Side-chain substitutions in a nanobody designed against a phage integrase domain

The target is a phage integrase SAM-like domain-containing protein from Xenorhabdus.

Target sequence: MLRRAEKISWDELLEEYFRSHMLRPTTKRSYDEVKRGFVNFMGETMLPEEVTHRDVLRWRCYLLGQKKQSVHSWNNKVVHLWAIFNFGIEKRLLPNSQNPFNGVTGKK

Starting nanobody, numbered sequentially along the chain rather than by an antibody scheme: QVQLVESGGGLVQTGGSLRLSCAASGRTSSNDVYGWFRQAPGKEREFVSSIYPALDITFYANSVKGRFTISRDNAKNTVYLQMNSLKAEDTAVYYCAAGDIYRVNPNDPEDYDYWGQGTQVTVSS

Predicted complex (target, then binder):
Amino acid sequence: MLRRAEKISWDELLEEYFRSHMLRPTTKRSYDEVKRGFVNFMGETMLPEEVTHRDVLRWRCYLLGQKKQSVHSWNNKVVHLWAIFNFGIEKRLLPNSQNPFNGVTGKK
Amino acid sequence: QVQLVESGGGLVQTGGSLRLSCAASGRTSSNDVYGWFRQAPGKEREFVSSIYPALDITFYANSVKGRFTISRDNAKNTVYLQMNSLKAEDTAVYYCAAGDIYRVNPNDPEDYDYWGQGTQVTVSS
């Protein structure tokens, strides 16, 4: 007998995040935009729990190296996604033992 | 529930330096985000710098990059803004602010919940 584990989608994770934190509409849009950018890079079929530290480093290399985004732009994305993942881990919505966005910031 | 007190402002000549301090007290958290904002007469409050202690990440407005440095002394619950190569355009009241890592955009003053009284910085030519 196979039992499928319940796995939270990106939309569900963000819905829980926004329910738990009172964000101004413009701030909420910033979180949505950053999440959308990451999901577009990873592929729509990747679930939040499947994100690895290596995946995050690949995104960093793409954004800084190929897209020529600044370190500040990268660090801004990191603070948003770190917060989402830390929330998910603390609330046990994600099974991860460590936040994949730990220690990925760039230096200026 | 967080109280913020700025100090270190004053009068300085163009090219000079000042170090602002922001002492945080009350119910602080390792997830607090701290920011420096400034407001010149007749202008809106603008972002200067912010620090995320939990992540050891800093942000700077383009107008101050390379001249200003934000830092934190965890033991003293104090955030600093080292301001070098000061210009007339840096003249403003400087405010310290604190917010929650889960709720802030680093450069948006409306996302910060707690504010200090401000300290005047005046740069004369």

Every structure and binding outcome here is a computed prediction, with no affinity measurement behind it.

Variant 1 combines Tyr102Phe and Arg103Glu in the binder's CDR3, and predicted binding is far weaker than for the starting design. Originally, Tyr102 lies against target Tyr17, His21, Ala83 and Phe87, with a hydrogen bond to Asn86 and another from its backbone to Tyr17. Binder Arg103 rests on target His21 and Leu23 and hydrogen-bonds to the backbone of Met22. The variant cannot be placed reliably on the target, so its contacts are unknown. It removes a hydroxyl and reverses a charge at once, and this result cannot separate the two effects.

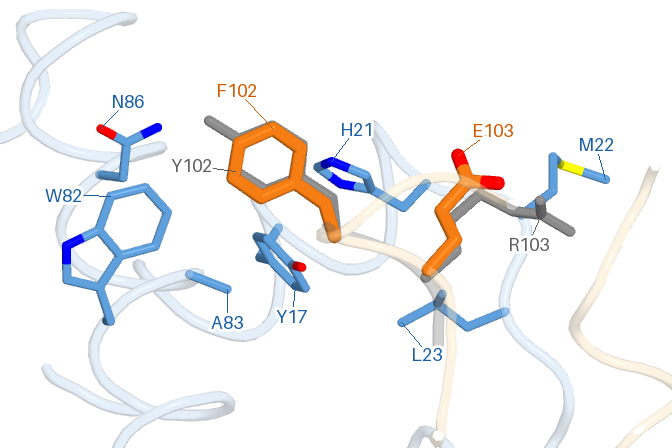
Tyr102Phe and Arg103Glu near target Tyr17, His21, Met22, Leu23 and Asn86, with old side chains gray, new ones orange and target residues blue. Throughout, dashed lines are the polar contacts of just the one model drawn; the text follows the consensus of the predictions, so the two can differ.

Variant 2, Tyr102Asp, is strongly disfavored by the calculation and yields no dependable binding geometry. Aspartate is short and charged, so it probably cannot cover the largely nonpolar surface that target Tyr17, Ala83 and Phe87 offer to a ring. Burying a carboxylate there would also mean stripping away its water.

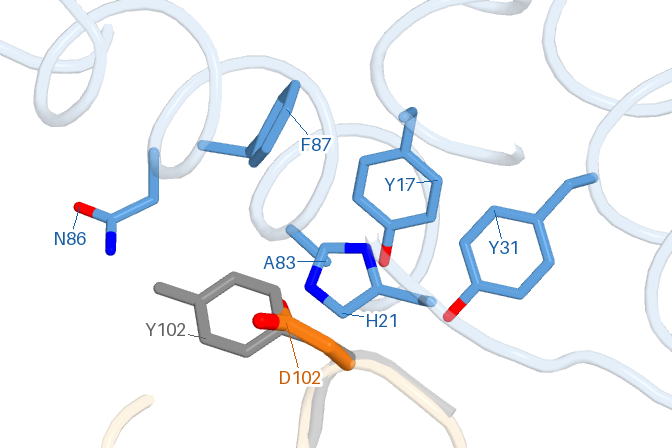
Tyr102Asp, laid onto the earlier design's pose, near target Tyr17, His21, Ala83, Asn86 and Phe87.

Variant 3 pairs Phe59Ile in CDR2 with Pro106Tyr in CDR3 and is predicted to be advantageous. Binder Phe59 spans target His72, Asn75, Asn76 and Val79, whereas isoleucine reaches only His72. At binder position 106, proline only grazes target Asn76 and His80, while tyrosine settles against Asn76. Binder Asn105 also loses its hydrogen bond to target His80. The new ring may outweigh these losses, but neither substitution is isolated here. Both are carried forward in what is now the best design so far.

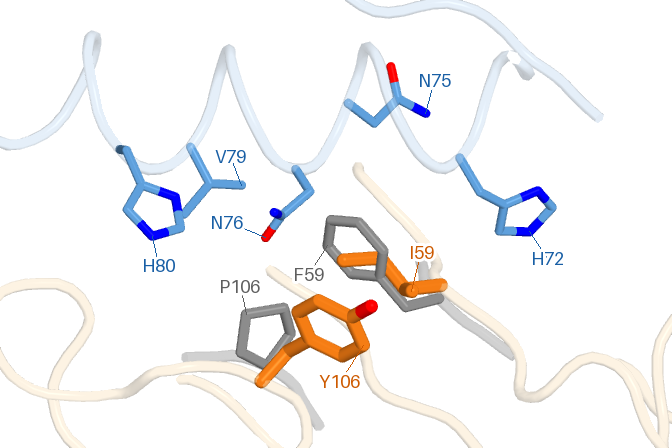
Phe59Ile and Pro106Tyr beside target His72, Asn75, Asn76, Val79 and His80.

Variant 4 adds Ile57His in CDR2 and Ile101Tyr in CDR3, and it is inferior by the score to the best design so far. Histidine keeps isoleucine's contacts with target Asn75, Val79 and Thr105. Binder Tyr101 stays against target Trp82 and gains a hydrogen bond to Asn86 and one from its backbone to Tyr31. The backbone of binder Val104 also bonds to target Tyr31, while binder Arg103 loses touch with target Leu23. These contacts do not readily explain the decline, a reminder that more hydrogen bonds need not improve a design. Neither substitution is kept.

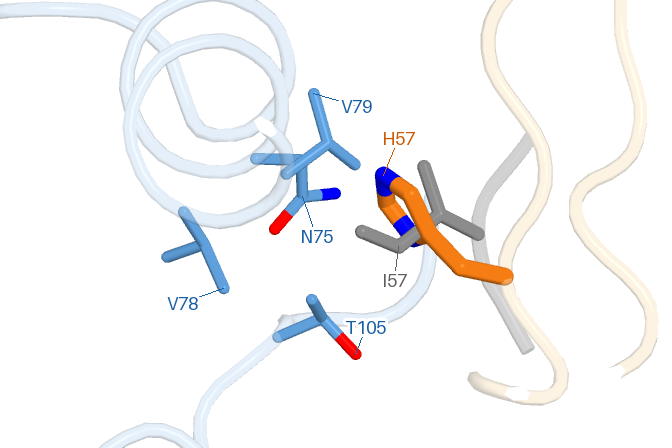
Ile57His among target Asn75, Val78, Val79 and Thr105.

In variant 5, with Asn105Ser in CDR3, the modelled interaction gets much weaker. In the best design so far, this asparagine only brushes target Thr27, Ser30, Asn76 and His80, so its contacts hardly account for so large an effect. The serine variant has no reliable placement. Perhaps the longer amide helps shape the loop or reaches polar partners that serine cannot, as its hydrogen bonds to target Ser30 and His80 in the starting design suggest.

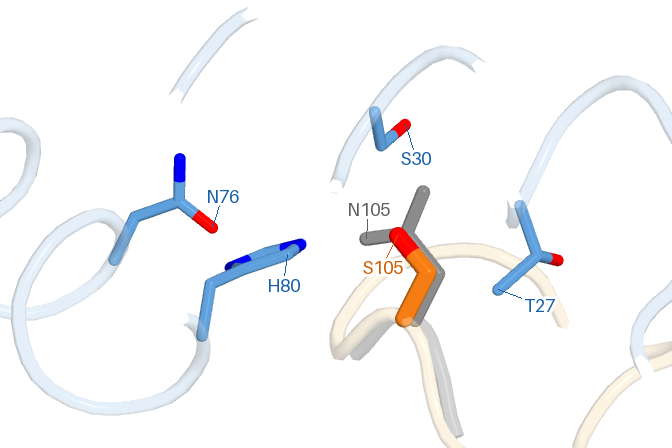
Asn105Ser near target Thr27, Ser30, Asn76 and His80.

Variant 6, Leu55Arg in CDR2, is predicted to be severely damaging. The binder's leucine sits against target Val79 and Trp82, two hydrophobic helix residues, and with arginine the complex is no longer modelled with confidence. A long, charged side chain is probably a poor replacement for a compact hydrocarbon on this patch.

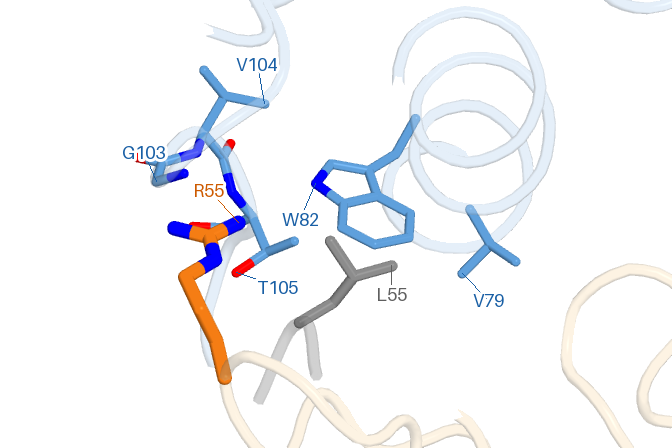
Leu55Arg, laid onto the earlier design's pose, near target Val79, Trp82 and Thr105.

Variant 7 makes the CDR3 substitution Asp111Ile, and predicted binding is far weaker. The aspartate forms a salt bridge with target Arg24 and a hydrogen bond with target Thr27. An isoleucine side chain can make neither, which plausibly explains why no trustworthy complex emerges.

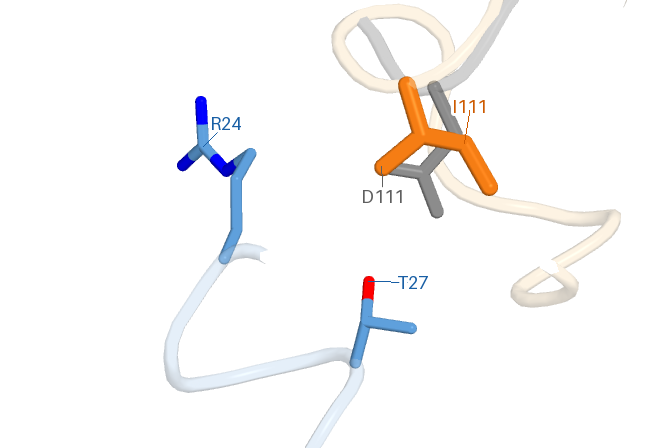
Asp111Ile beside target Arg24 and Thr27.

Variant 8, Val104Leu in CDR3, is disfavored by the calculation. The binder's valine makes only glancing contact with target Tyr31, and leucine is similarly marginal against Thr27 and Tyr31. Next door, binder Arg103 loses its contact with target Leu23. Moving the side-chain branch one carbon farther from the backbone may alter how the loop sits, without adding useful contact in return.

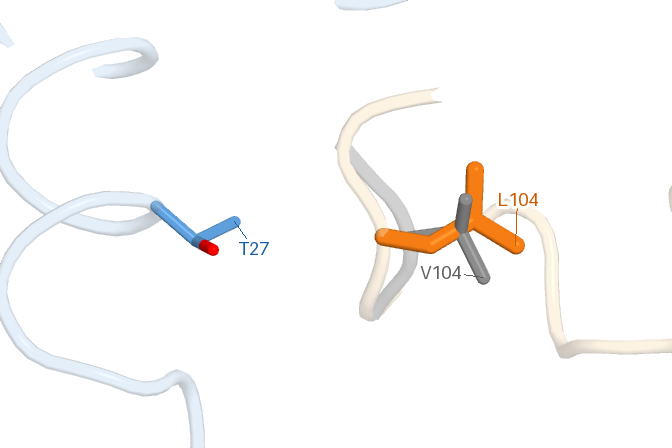
Val104Leu beside target Thr27.

Variant 9, Thr58Leu in CDR2, is predicted to be tolerated, with essentially no change. Threonine only skims target His72 and Asn75, and leucine makes no consistent contact with the target. This side chain appears to contribute little to the interface, and the substitution is not adopted.

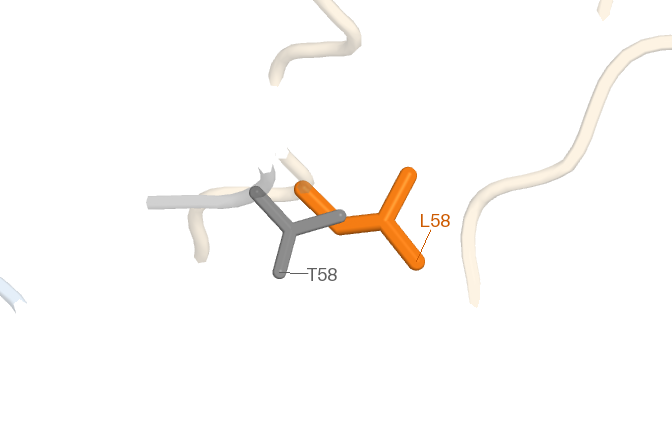
Thr58Leu, with no target residue close enough to be drawn.

Variant 10, Tyr102Trp, is far inferior by the score. Tryptophan preserves aromatic character, yet the calculation finds no convincing way to seat this variant. The space that tyrosine occupies among target Tyr17, His21, Ala83 and Phe87 may be too tight, or the wrong shape, for a fused double ring.

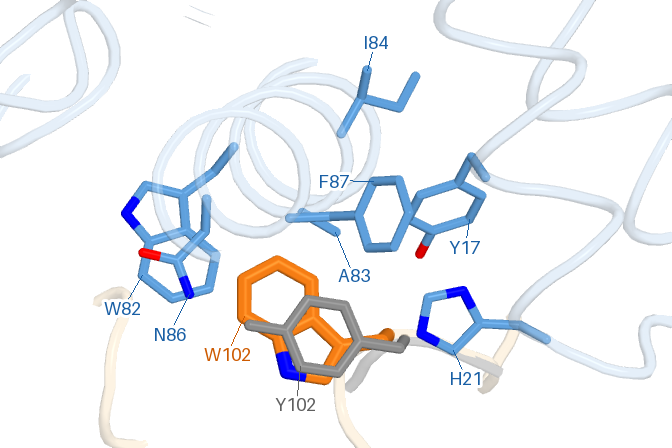
Tyr102Trp, laid onto the earlier design's pose, among target Tyr17, His21, Trp82, Ala83, Asn86 and Phe87.

With Leu55Tyr, variant 11, the modelled interaction gets much weaker, and the binder's position becomes uncertain. Tyrosine is uncharged, so charge cannot be the only way to disturb leucine's contact with target Val79 and Trp82. Taken with the arginine result, this suggests that the site is selective for size and shape too.

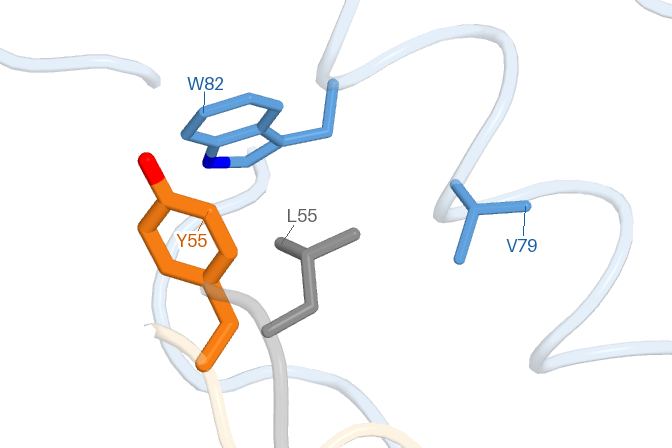
Leu55Tyr next to target Val79 and Trp82.

Variant 12 combines Ile57Leu with Tyr102Ser and is predicted to be very damaging. No credible complex is available to show whether leucine keeps isoleucine's contacts with target Asn75, Val79 and Thr105. Serine removes the ring that lies against target Tyr17, His21, Ala83 and Phe87. Given the aspartate result, that loss is the likelier cause, although the leucine may contribute.

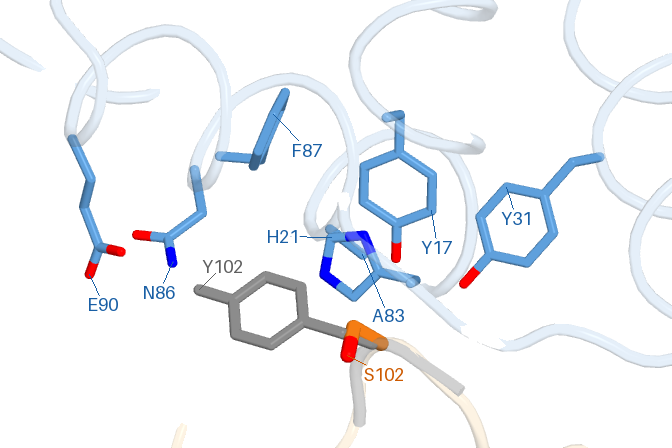
Tyr102Ser near target Tyr17, His21, Ala83, Asn86 and Phe87.

Variant 13, Arg103Leu, is heavily disfavored by the calculation and gives no well-defined complex. In the best design so far, the arginine hydrogen-bonds to the backbone of target Met22 and leans on Leu23, both in a loop. Leucine keeps some hydrocarbon surface but is shorter and has no side-chain donor, so the result suggests that nonpolar contact alone is insufficient.

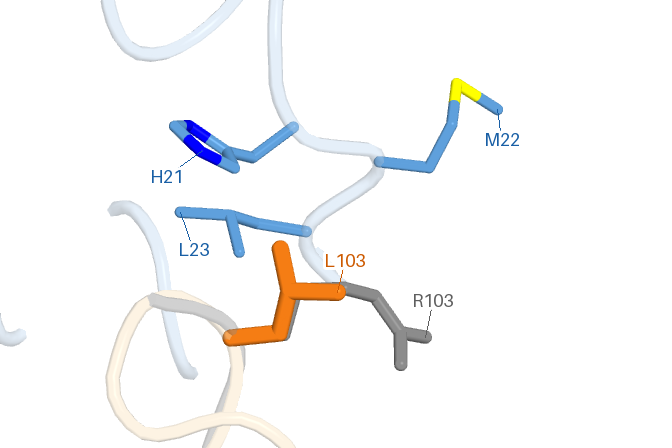
Arg103Leu, laid onto the earlier design's pose, beside target His21, Met22 and Leu23.

Variant 14 puts Arg103Asn at the same position, and predicted binding is again far weaker, with the geometry left unresolved. Asparagine can donate hydrogen bonds, but it is neutral and much shorter. Arginine may suit this site because its long chain can lie along target Leu23 while delivering a charged donor to the Met22 backbone.

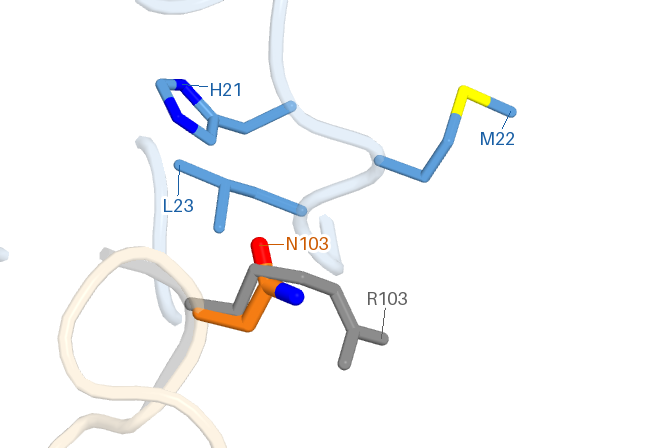
Arg103Asn beside target His21, Met22 and Leu23.

Variant 15 carries Arg103Phe and Asp108Phe, both in CDR3, and is far inferior by the score. The new rings can reproduce neither the arginine's hydrogen bond to target Met22 nor the aspartate's salt bridge to target Arg24, and their own contacts cannot be modelled reliably. Since replacing binder Arg103 alone already causes large predicted losses, this variant says little about binder position 108.

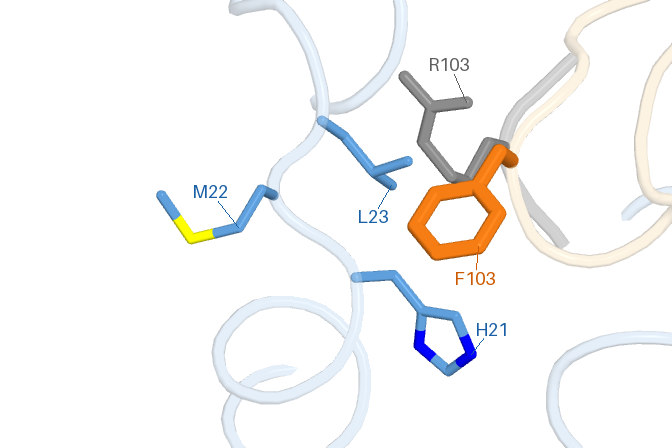
Arg103Phe beside target His21, Met22 and Leu23.

Variant 16 joins Ile57Thr to Tyr102Phe, and predicted binding is about unchanged. Binder Thr57 gives up target Val79 but stays against Asn75 and Thr105, adding a hydrogen bond to the latter. Binder Phe102 keeps the backbone hydrogen bond to target Tyr17 and the contacts with Tyr17, His21 and Ala83. It loses the Phe87 contact and the hydrogen bond to Asn86, and instead rests against Trp82 and Asn86. The single ring thus seems more important than its hydroxyl, which points to Arg103Glu as the main problem in variant 1. The two substitutions here could be offsetting each other, however, and neither is carried forward.

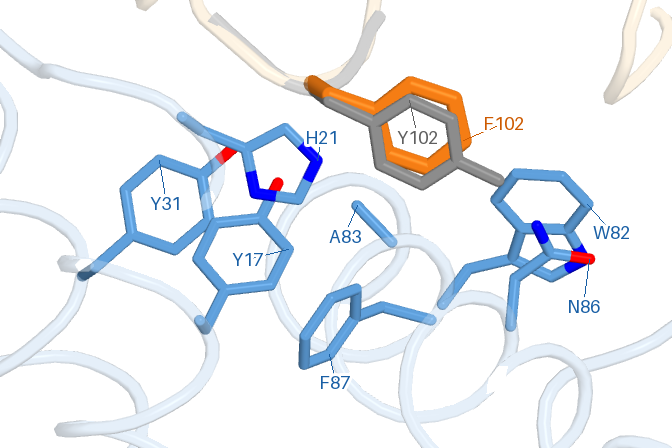
Tyr102Phe among target Tyr17, His21, Trp82, Ala83, Asn86 and Phe87.

In variant 17, Leu55Lys in CDR2 accompanies Glu110Trp in CDR3, and the modelled interaction gets much weaker. Lysine brings a charge to the position facing target Val79 and Trp82, while tryptophan removes a glutamate that lies against target Arg24 and forms a salt bridge with it. The binder's placement is too uncertain to interpret, and either change could be responsible.

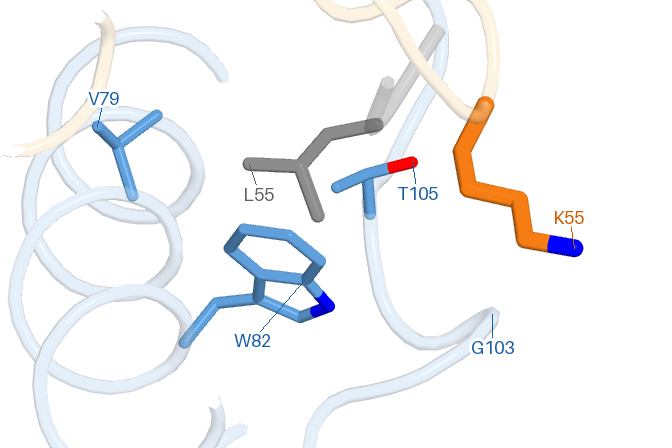
Leu55Lys, laid onto the earlier design's pose, near target Val79, Trp82 and Thr105.

Variant 18, Val104Ile, is favored by the calculation. Where valine only grazes target Tyr31, the isoleucine residue hydrogen-bonds to it through its backbone, and binder Ile101 gains a backbone bond to the same tyrosine. Isoleucine, unlike leucine, keeps valine's branch next to the backbone, so it may add bulk while supporting a suitable loop shape. Similar bonds appear in the disfavored variant 4, so they are unlikely to be the whole explanation. Ile104 joins Ile59 and Tyr106 in the best design so far.

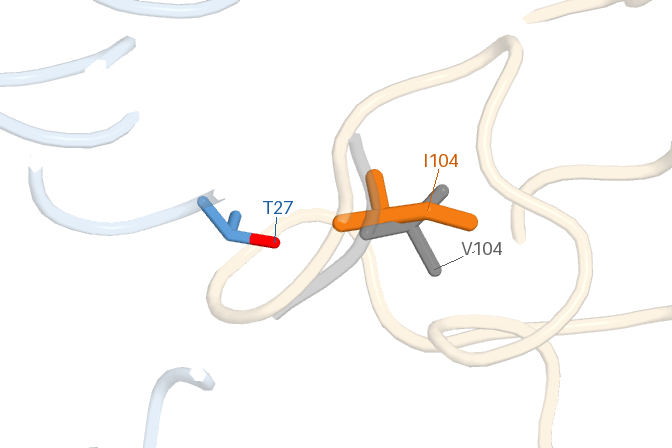
Val104Ile beside target Thr27.

Variant 19, Ile59Phe, restores the original CDR2 residue and is far superior by the score. Isoleucine by now makes only faint contact with target His72, whereas phenylalanine again covers His72, Asn75, Asn76 and Val79. Binder Arg103 also gains contact with target Met22. A broad, flat ring apparently suits this helix surface better than a small branched chain. That suggests the gain in variant 3 comes from Pro106Tyr, despite the accompanying Phe59Ile. The phenylalanine is kept.

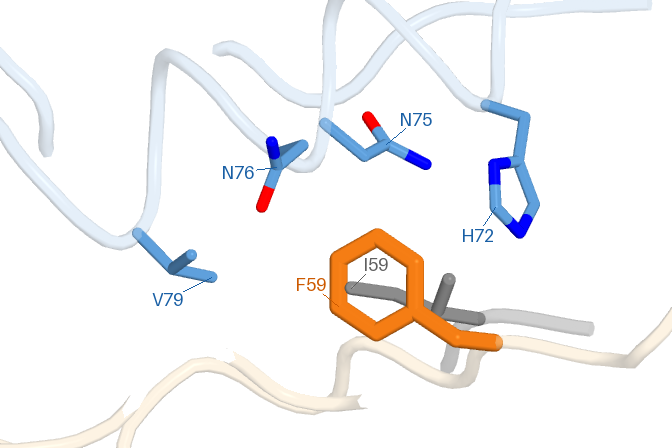
Ile59Phe beside target His72, Asn75, Asn76 and Val79.

Variant 19 is the best design overall. It differs from the start only by Val104Ile and Pro106Tyr, its interface is modelled with confidence, and its predicted binding is much stronger.

Final nanobody: QVQLVESGGGLVQTGGSLRLSCAASGRTSSNDVYGWFRQAPGKEREFVSSIYPALDITFYANSVKGRFTISRDNAKNTVYLQMNSLKAEDTAVYYCAAGDIYRINYNDPEDYDYWGQGTQVTVSS

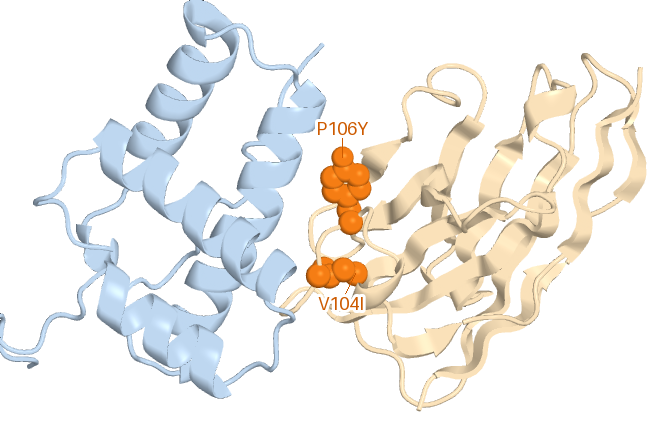
The whole final complex, with the target pale blue, the binder pale orange and the side chains that differ from the start as orange spheres.

Against the target's helical surface, the predictions favor nonpolar and aromatic side chains of well-matched shape. Binder position 102 wants a single aromatic ring near target Tyr17, His21 and Ala83. Tyrosine also hydrogen-bonds to target Asn86 and Glu90 in the final model, and phenylalanine appears acceptable. The calculation prefers leucine at binder position 55 against target Val79 and Trp82, and phenylalanine at 59 across target His72, Asn75, Asn76 and Val79. It also favors isoleucine at binder position 104, perhaps for loop shape, and probably tyrosine at 106, against target His72 and Asn76.

Around the target loop from His21 to Arg24 and the adjoining helix, the predictions favor keeping the binder's polar residues: Arg103 along target His21, Met22 and Leu23, Asn105 by target Ser30 and His80, and Asp111 at target Arg24 and Thr27. Binder Asp108 and Glu110 also form salt bridges with target Arg24, though neither is tested alone.

The calculation argues against small or oversized residues at binder position 102, charged or bulky ones at 55, leucine at 104, serine at 105, a hydrophobic replacement for Asp111, and every replacement tried for Arg103. Binder position 58, which scarcely meets the target, appears to leave more freedom.